How does an antibody hold on to a surface that is greasy, charged and polar all at once? This site, on a lipocalin-like domain-containing protein from Bacteroidota, has strands that display leucine, methionine and tyrosine alongside arginine, and loops rich in hydrogen-bonding groups. Burying hydrocarbon is generally favorable, but each polar group stripped of water needs a new partner.

The target sequence: MKKITKIGALALSILLTVLLWRCTDADEDHVHNTNTISQMICKAQHGASEFRGEIMEYDKNGNLVSGDFTQEEVEGGYGLVLFAISKSLENDVDLTNIYLTATVTYDEIITPSLSGRHNITGDGIIMTVKSGVGTTRQYRVRGYYE

The starting binder, an antibody Fv: VH: EVQLVESGGGLVKPGGSLKLSCTASGFTFDDFNMSWVRQTPEKRLEWVAFINPLGDNTYYPDTVKGRFTISRDNAENTLYLQMSSLKSEDTAIYYCARDADLSLDYWGLGTTLTVSS VL: DIQMTQSPSSLSASLGGRVTITCKASQDIKKGVAWYQHKPGKGPRLLIHYASILAPGIPSRFSGSGSGRDYSFSISNLEPEDVATYYCLQHYRNRSFGAGTKLELK

In silico complex, binder last:
């Protein structure tokens, strides 16, 4: 649930009380248990084209979770990101040398850094997403030509 | 090259126990889920056990739940299947399989269990 | 449990020909289907996963398609090494296999 709270004209009059509440609210407002990604994009070294990965989420029993899901449904599981690149682009899109970006919702941290170039052929790479509360989820990221 | 090598099959009487092993090489073993699959004498393939990379989540179909235990030793790159209370219908070739990417993408050659009086 | 109904149980076809094997799932499996080749004395070999994706090293004469409950697998330009038993696997919810299709050459 996204809560967008506009702080209106009361913000200045509550400033003194907010300093006391900030100490009590810090852990609640900015610590989230989610460790999933919402999108992953790959981009070739040359050209402007971007490709969206298909994300599959598995629960702790290795069963695919479909549709909207809660963190409880995916906790203890893993993710898979597949990039299907047209074989006609094989000479233009080098999956052994690709840029990656991922989108997270809250305060998740991704390790290792996705900066630089990656080889996502073969078994691909492992990307670990850590929640604000410290729980982790691994994603395997792979690309192939179809 | 990915290799999976099963061992420990044999002949066992009903009610007996046996532990299968599978050694893995050519990939980072502790990055992958693993499964055991068996092929019955009727040539049916049946999945019998799943384990996650850390080894702390396992799952079984009802046909073997409570009798079979999957485990792994990531330091030794080895997968196990402990089988107990064996029945004649457990007679099969048992395969170790890497469980990845909406598939069982690499399999061993299998090891044979025969449960007979 | 998701049941996979595989058809036909056996096939006979000529070299250079084309065959098609089908699997129908008891519910929508979201393309969570894989296809395997199995020869005596060997482990199964992955040919296709996610309904249509060729596994590494698999020639393009193998193909797969489908969605929902209905999936197909085809071999074109049949070669002698294609003599095998073929299985579908659903990997969407647990794992369950079709009964297999034995392919022979005429």

Binder residues carry H: for the heavy chain or L: for the light, numbered sequentially along each chain, while unprefixed residues belong to the target. Every structure and outcome here comes from computed models of the complex, with nothing measured. The starting design is the current lead until a variant beats it.

The first variant swaps H:Asp31 to Leu, H:Phe50 to Leu and L:Ile53 to Val, and predicted affinity falls sharply. Originally, the H:Asp31 backbone hydrogen-bonds to Arg140, H:Phe50 rests against Asn61 and Gly62, and L:Ile53 touches Tyr144. The variant cannot be placed reliably on the target, so the contacts cannot explain the damage.

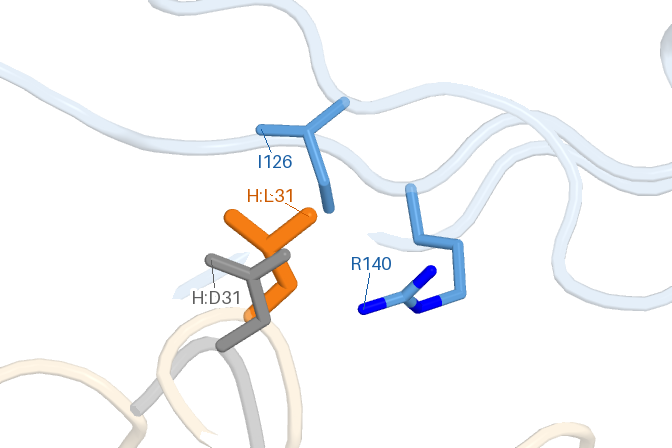
H:Asp31 to Leu near Ile126 and Arg140, with the old side chain gray, the new one orange and target residues blue. Each close-up shows one of several predicted models, with close polar atoms joined by dashes; only those that persist from model to model count as bonds in the text.

With H:Asn52 to Leu and H:Asn57 to Gln, predicted affinity also falls steeply. H:Asn57 lies against Lys60 in the current lead, while H:Asn52 has no consistent partner. Again no trustworthy binding geometry emerges, leaving the cause open.

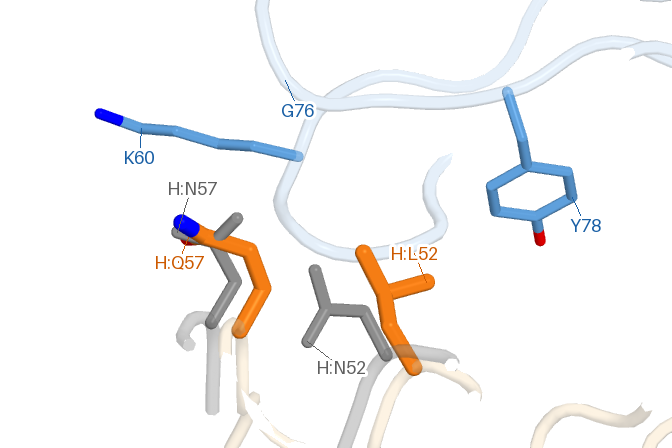
H:Asn57 to Gln and H:Asn52 to Leu, with Lys60, Gly76 and Tyr78.

Swapping H:Asp31 to Trp and H:Phe50 to Thr leaves predicted affinity about level, so neither is kept. Tryptophan trades the backbone hydrogen bond to Arg140 for packing against Ile126. The small threonine loses Asn61 and Gly62, and light-chain hydrogen bonds to that loop thin out too. The new hydrophobic contact may offset these losses.

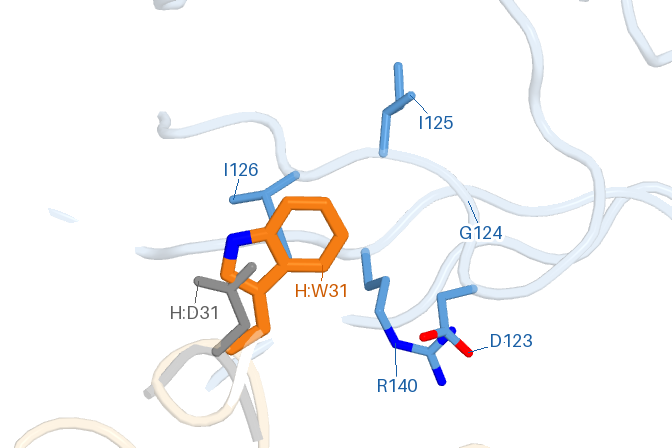
H:Asp31 to Trp beside Asp123, Ile126 and Arg140.

Next come H:Phe32 to Leu and H:Asp105 to Glu, and predicted affinity falls. The longer glutamate turns a marginal contact with Arg142 into a salt bridge, and leucine still meets Arg140. Perhaps leucine suits arginine's flat, charged end less well than an aromatic ring does, but the swaps are not tested apart.

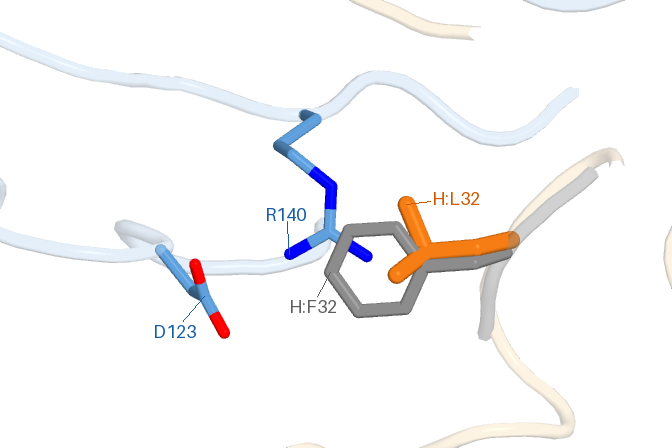
H:Phe32 to Leu beside Asp123 and Arg140.

When H:Pro53 to Asn, H:Ala100 to Met and L:Tyr92 to Lys are combined, predicted affinity rises, making this the current lead. Methionine reaches Arg140 where alanine had no lasting contact, and asparagine just brushes Gln138. L:Lys92 gives up tyrosine's hydrogen bond to Ser66 but retains the packing and backbone pairing with Leu64. Elsewhere, H:Asn33 loses its bond to Tyr78. Methionine's flexible chain lying against the arginine is a plausible source of the gain, though an unproven one.

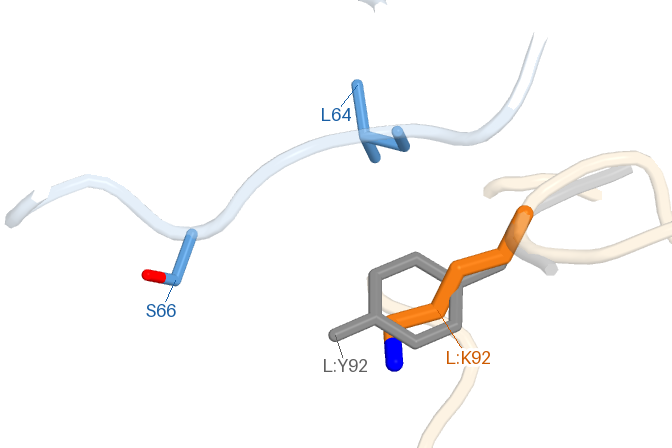
L:Tyr92 to Lys with Leu64 and Ser66.

A variant carrying H:Leu102 to Met and L:Ile53 to Met sees predicted affinity fall. H:102 moves from Met56 and Leu80 to Tyr58 and Gly62, while L:53 leaves Tyr144 for Leu82. L:Lys92 also stops packing against Leu64. Branched side chains may seat the antibody better on these hydrophobic strands than flexible methionines do.

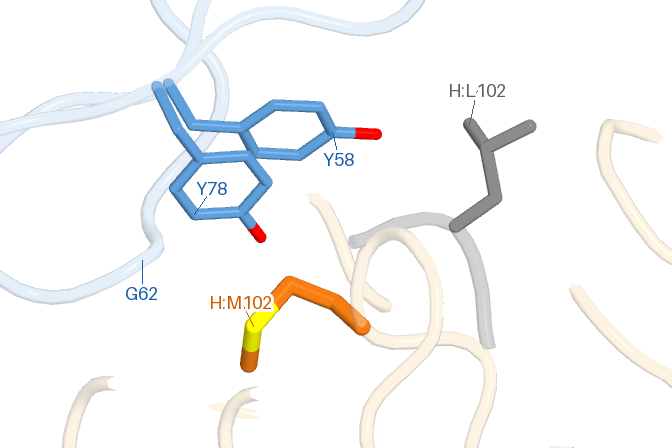
H:Leu102 to Met among Tyr58, Gly62 and Tyr78, with the old binder overlaid on the new pose.

After L:Gly32 to Val and L:Arg93 to Lys, predicted affinity rises, and both swaps join the current lead. Valine grazes Met56 and Leu64, adding a little nonpolar surface where glycine had no partner. Lysine only skims Asn63, as arginine did. Meanwhile H:Asp31 gains packing with Ile126, and L:Tyr50 loses its packing with Glu54. These modest shifts do not clearly explain the improvement.

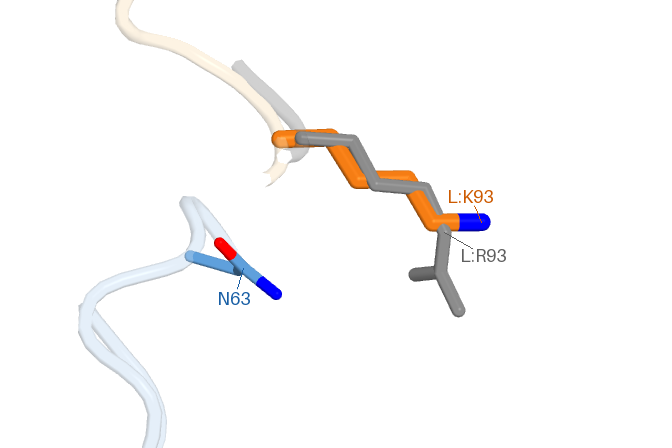
L:Arg93 to Lys next to Asn63.

Pairing H:Phe32 to Leu with H:Asp101 to Asn makes predicted affinity fall. Leucine hardly reaches Asp123 and Arg140, which the phenyl ring lay against. Neutral asparagine keeps its contacts with Tyr58 and Leu80 and adds Tyr78, but forfeits the Arg142 salt bridge. Contacts with Gly62 and Asn63 weaken as well. Either swap could be responsible, although H:Leu32 has now accompanied a decline twice.

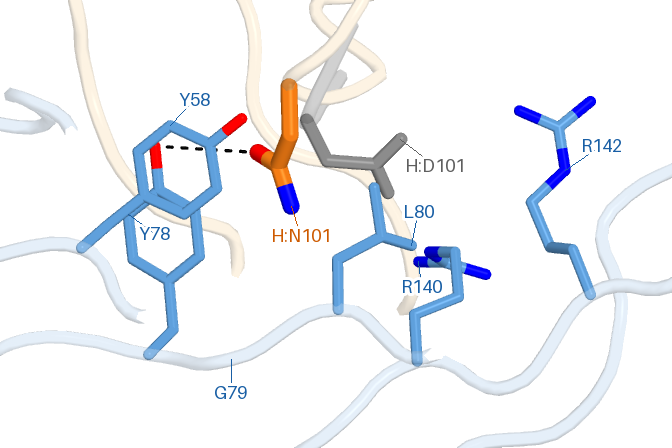
H:Asp101 to Asn among Tyr58, Tyr78, Leu80, Arg140 and Arg142.

With H:Asn52 to Gln and L:Tyr50 to Trp, predicted affinity rises, and this variant becomes the current lead. Asparagine had no stable contact, but glutamine, a methylene longer, hydrogen-bonds to the backbones of Lys60 and Gly76 and leans on Tyr78. The leucine tried there earlier has no side-chain group for such bonds. Tryptophan sacrifices tyrosine's hydrogen bond to Glu54, yet its broader ring covers Glu54 and Ala84 as well as Met56 and Leu82. H:Phe50 also picks up Tyr78, and H:Leu102 gains Leu82. Both longer polar reach and wider packing may contribute.

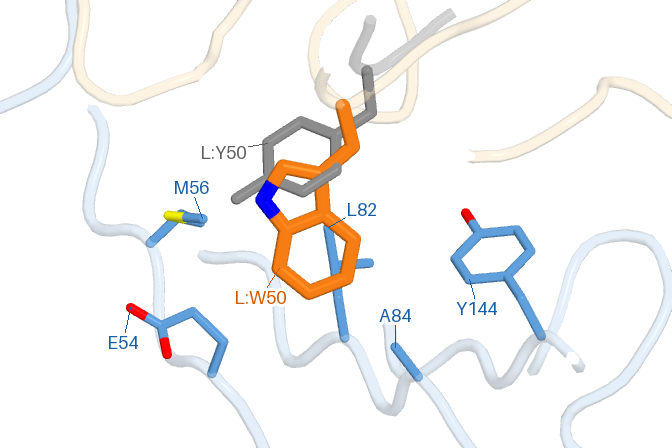
L:Tyr50 to Trp with Glu54, Met56, Leu82, Ala84 and Tyr144.

The combination of H:Phe32 to Lys, H:Met100 to Ile and L:Lys93 to His leaves predicted affinity essentially unchanged and is set aside. H:Lys32 forms a salt bridge with Asp123 but brings positive charge close to Arg140. Isoleucine loosens methionine's packing against Arg140 and Arg142, while histidine turns a faint contact with Asn63 into a hydrogen bond. Gains and losses seem to cancel.

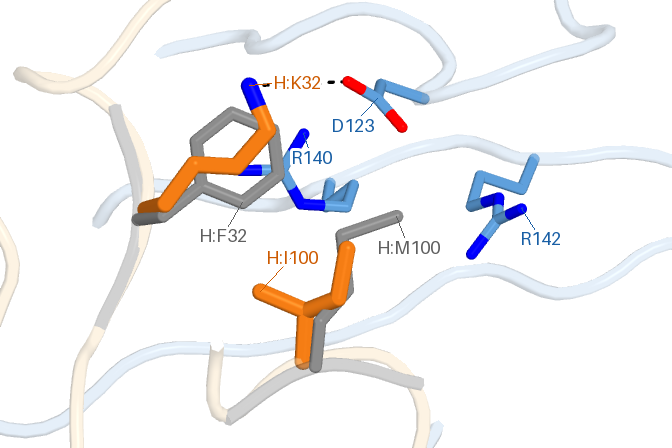
H:Phe32 to Lys and H:Met100 to Ile, with Asp123, Arg140 and Arg142.

For H:Phe32 to Glu with L:Lys30 to Arg, predicted affinity holds steady, and the current lead stays. Glutamate mirrors lysine's dilemma, pairing with Arg140 while approaching the negative Asp123. With opposite charges side by side, either sign probably buys repulsion along with attraction. L:30 shifts from Ser66 to Leu64 and the Val65 backbone.

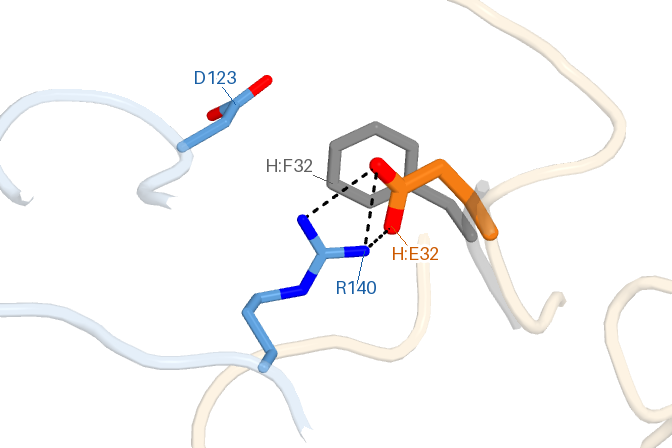
H:Phe32 to Glu near Asp123 and Arg140.

Changing H:Asn53 to Gln and L:Val32 to Ile hardly moves predicted affinity, and neither swap is retained. Either amide hydrogen-bonds to Gln138, so extra length seems to add little. Isoleucine sits more firmly on Leu64, but L:His91 loses its hydrogen bond and packing with Tyr58, possibly erasing that benefit.

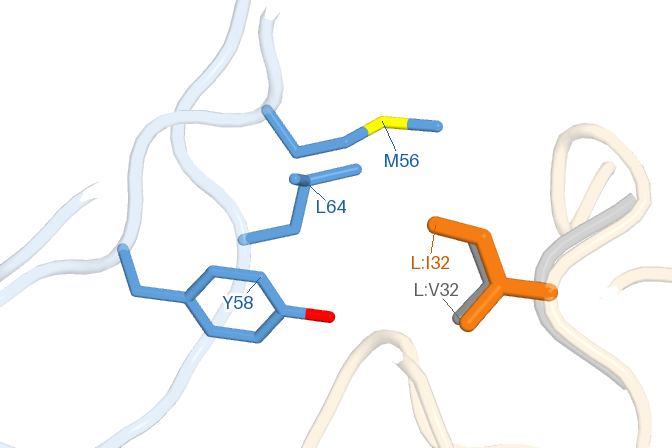
L:Val32 to Ile among Met56, Tyr58 and Leu64.

With H:Phe50 to Met and H:Thr58 to Ile, predicted affinity falls. Methionine keeps Tyr78 but lets go of Asn61 and Gly62, and isoleucine loses threonine's slight touch on Asn61. H:Gln52 also loses its bonds to the Lys60 and Gly76 backbones. Since an earlier variant tolerated threonine at H:50, before H:Gln52 was present, this knock-on loss may matter more than the ring itself.

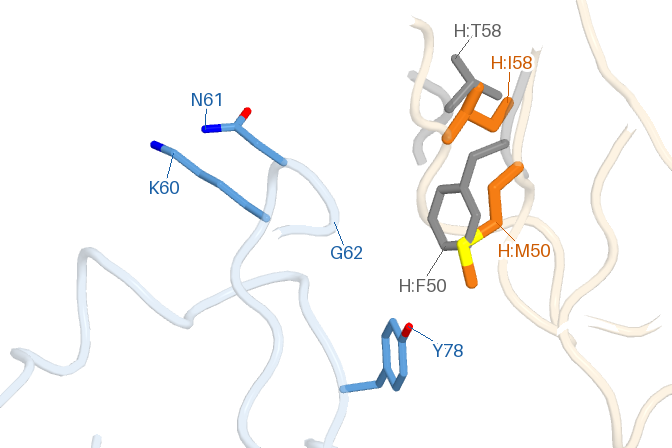
H:Phe50 to Met and H:Thr58 to Ile, with Lys60, Asn61, Gly62 and Tyr78.

Swapping H:Asp101 to Pro and L:Asn94 to Gly gives much the same predicted affinity, so the current lead stands. Proline exchanges the Arg142 salt bridge and Tyr144 hydrogen bond for packing against Tyr58, Tyr78 and Leu80, suggesting that nonpolar contact can substitute for charge here. Glycine loses the side-chain bond to Asn63 but preserves the backbone one.

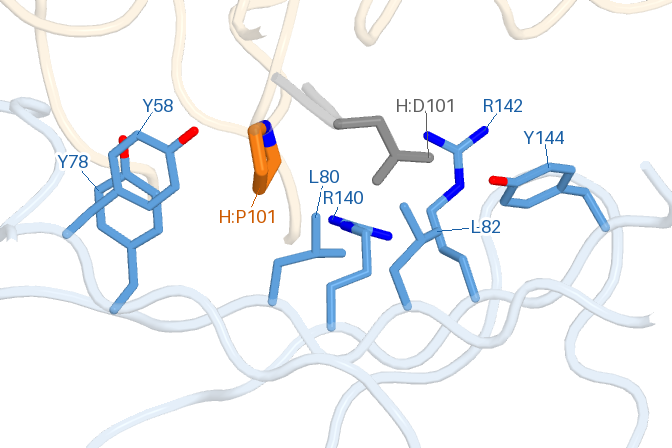
H:Asp101 to Pro among Tyr58, Tyr78, Leu80, Arg142 and Tyr144.

When H:Tyr59 to Leu accompanies L:Lys30 to Gly, predicted affinity falls. Leucine still meets Asn61, though without a broad ring, and glycine loses lysine's contact with Ser66. Reduced coverage of the loop is a likely cause, with either swap a candidate.

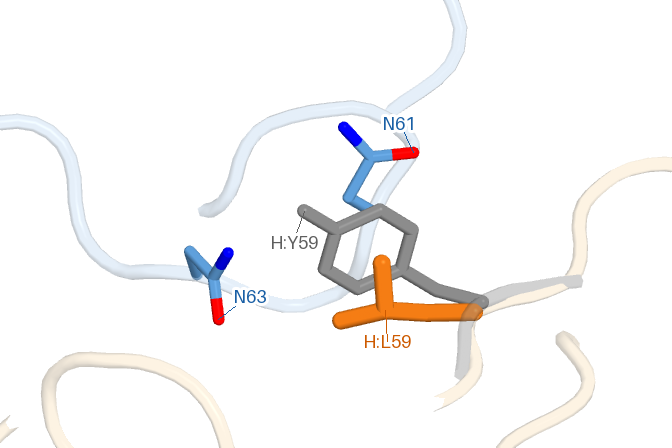
H:Tyr59 to Leu near Asn61 and Asn63.

The best design overall is the variant that introduces H:Gln52 and L:Trp50, on top of H:Asn53, H:Met100, L:Lys92, L:Val32 and L:Lys93. Its predicted affinity is far above the starting design's, and its interface is modelled with confidence.

Its sequence: VH: EVQLVESGGGLVKPGGSLKLSCTASGFTFDDFNMSWVRQTPEKRLEWVAFIQNLGDNTYYPDTVKGRFTISRDNAENTLYLQMSSLKSEDTAIYYCARDMDLSLDYWGLGTTLTVSS VL: DIQMTQSPSSLSASLGGRVTITCKASQDIKKVVAWYQHKPGKGPRLLIHWASILAPGIPSRFSGSGSGRDYSFSISNLEPEDVATYYCLQHKKNRSFGAGTKLELK

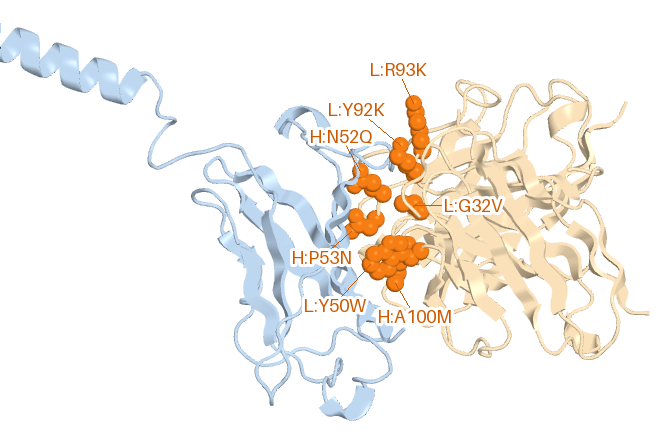
The final complex, with the target pale blue, the binder pale orange and side chains that differ from the start as orange spheres.

On the hydrophobic strands, the predictions favor broad nonpolar coverage: leucine at H:102 against Met56, Tyr58, Leu80 and Leu82, tryptophan at L:50 reaching Ala84, and isoleucine at L:53 beside Tyr144. At the charged patch, they favor methionine at H:100 along Arg140 and Arg142, with H:Arg98 paired to Asp123. Phenylalanine serves at H:32, where charged replacements show no net gain, and H:101 appears to accept either a salt-bridging aspartate or a packing proline.

At the loops, the models favor hydrogen bonds to the target's backbone, from a long amide at H:52 and from L:Lys92 and L:Arg95, supported by aromatic rings at H:50 and H:59. Swaps to avoid, though each is seen only in combination, include leucine at H:32 or H:52, methionine at H:50 or H:102, and trimming H:Tyr59 or L:Lys30. An added salt bridge is no guarantee of higher predicted affinity, particularly where a like charge sits next door.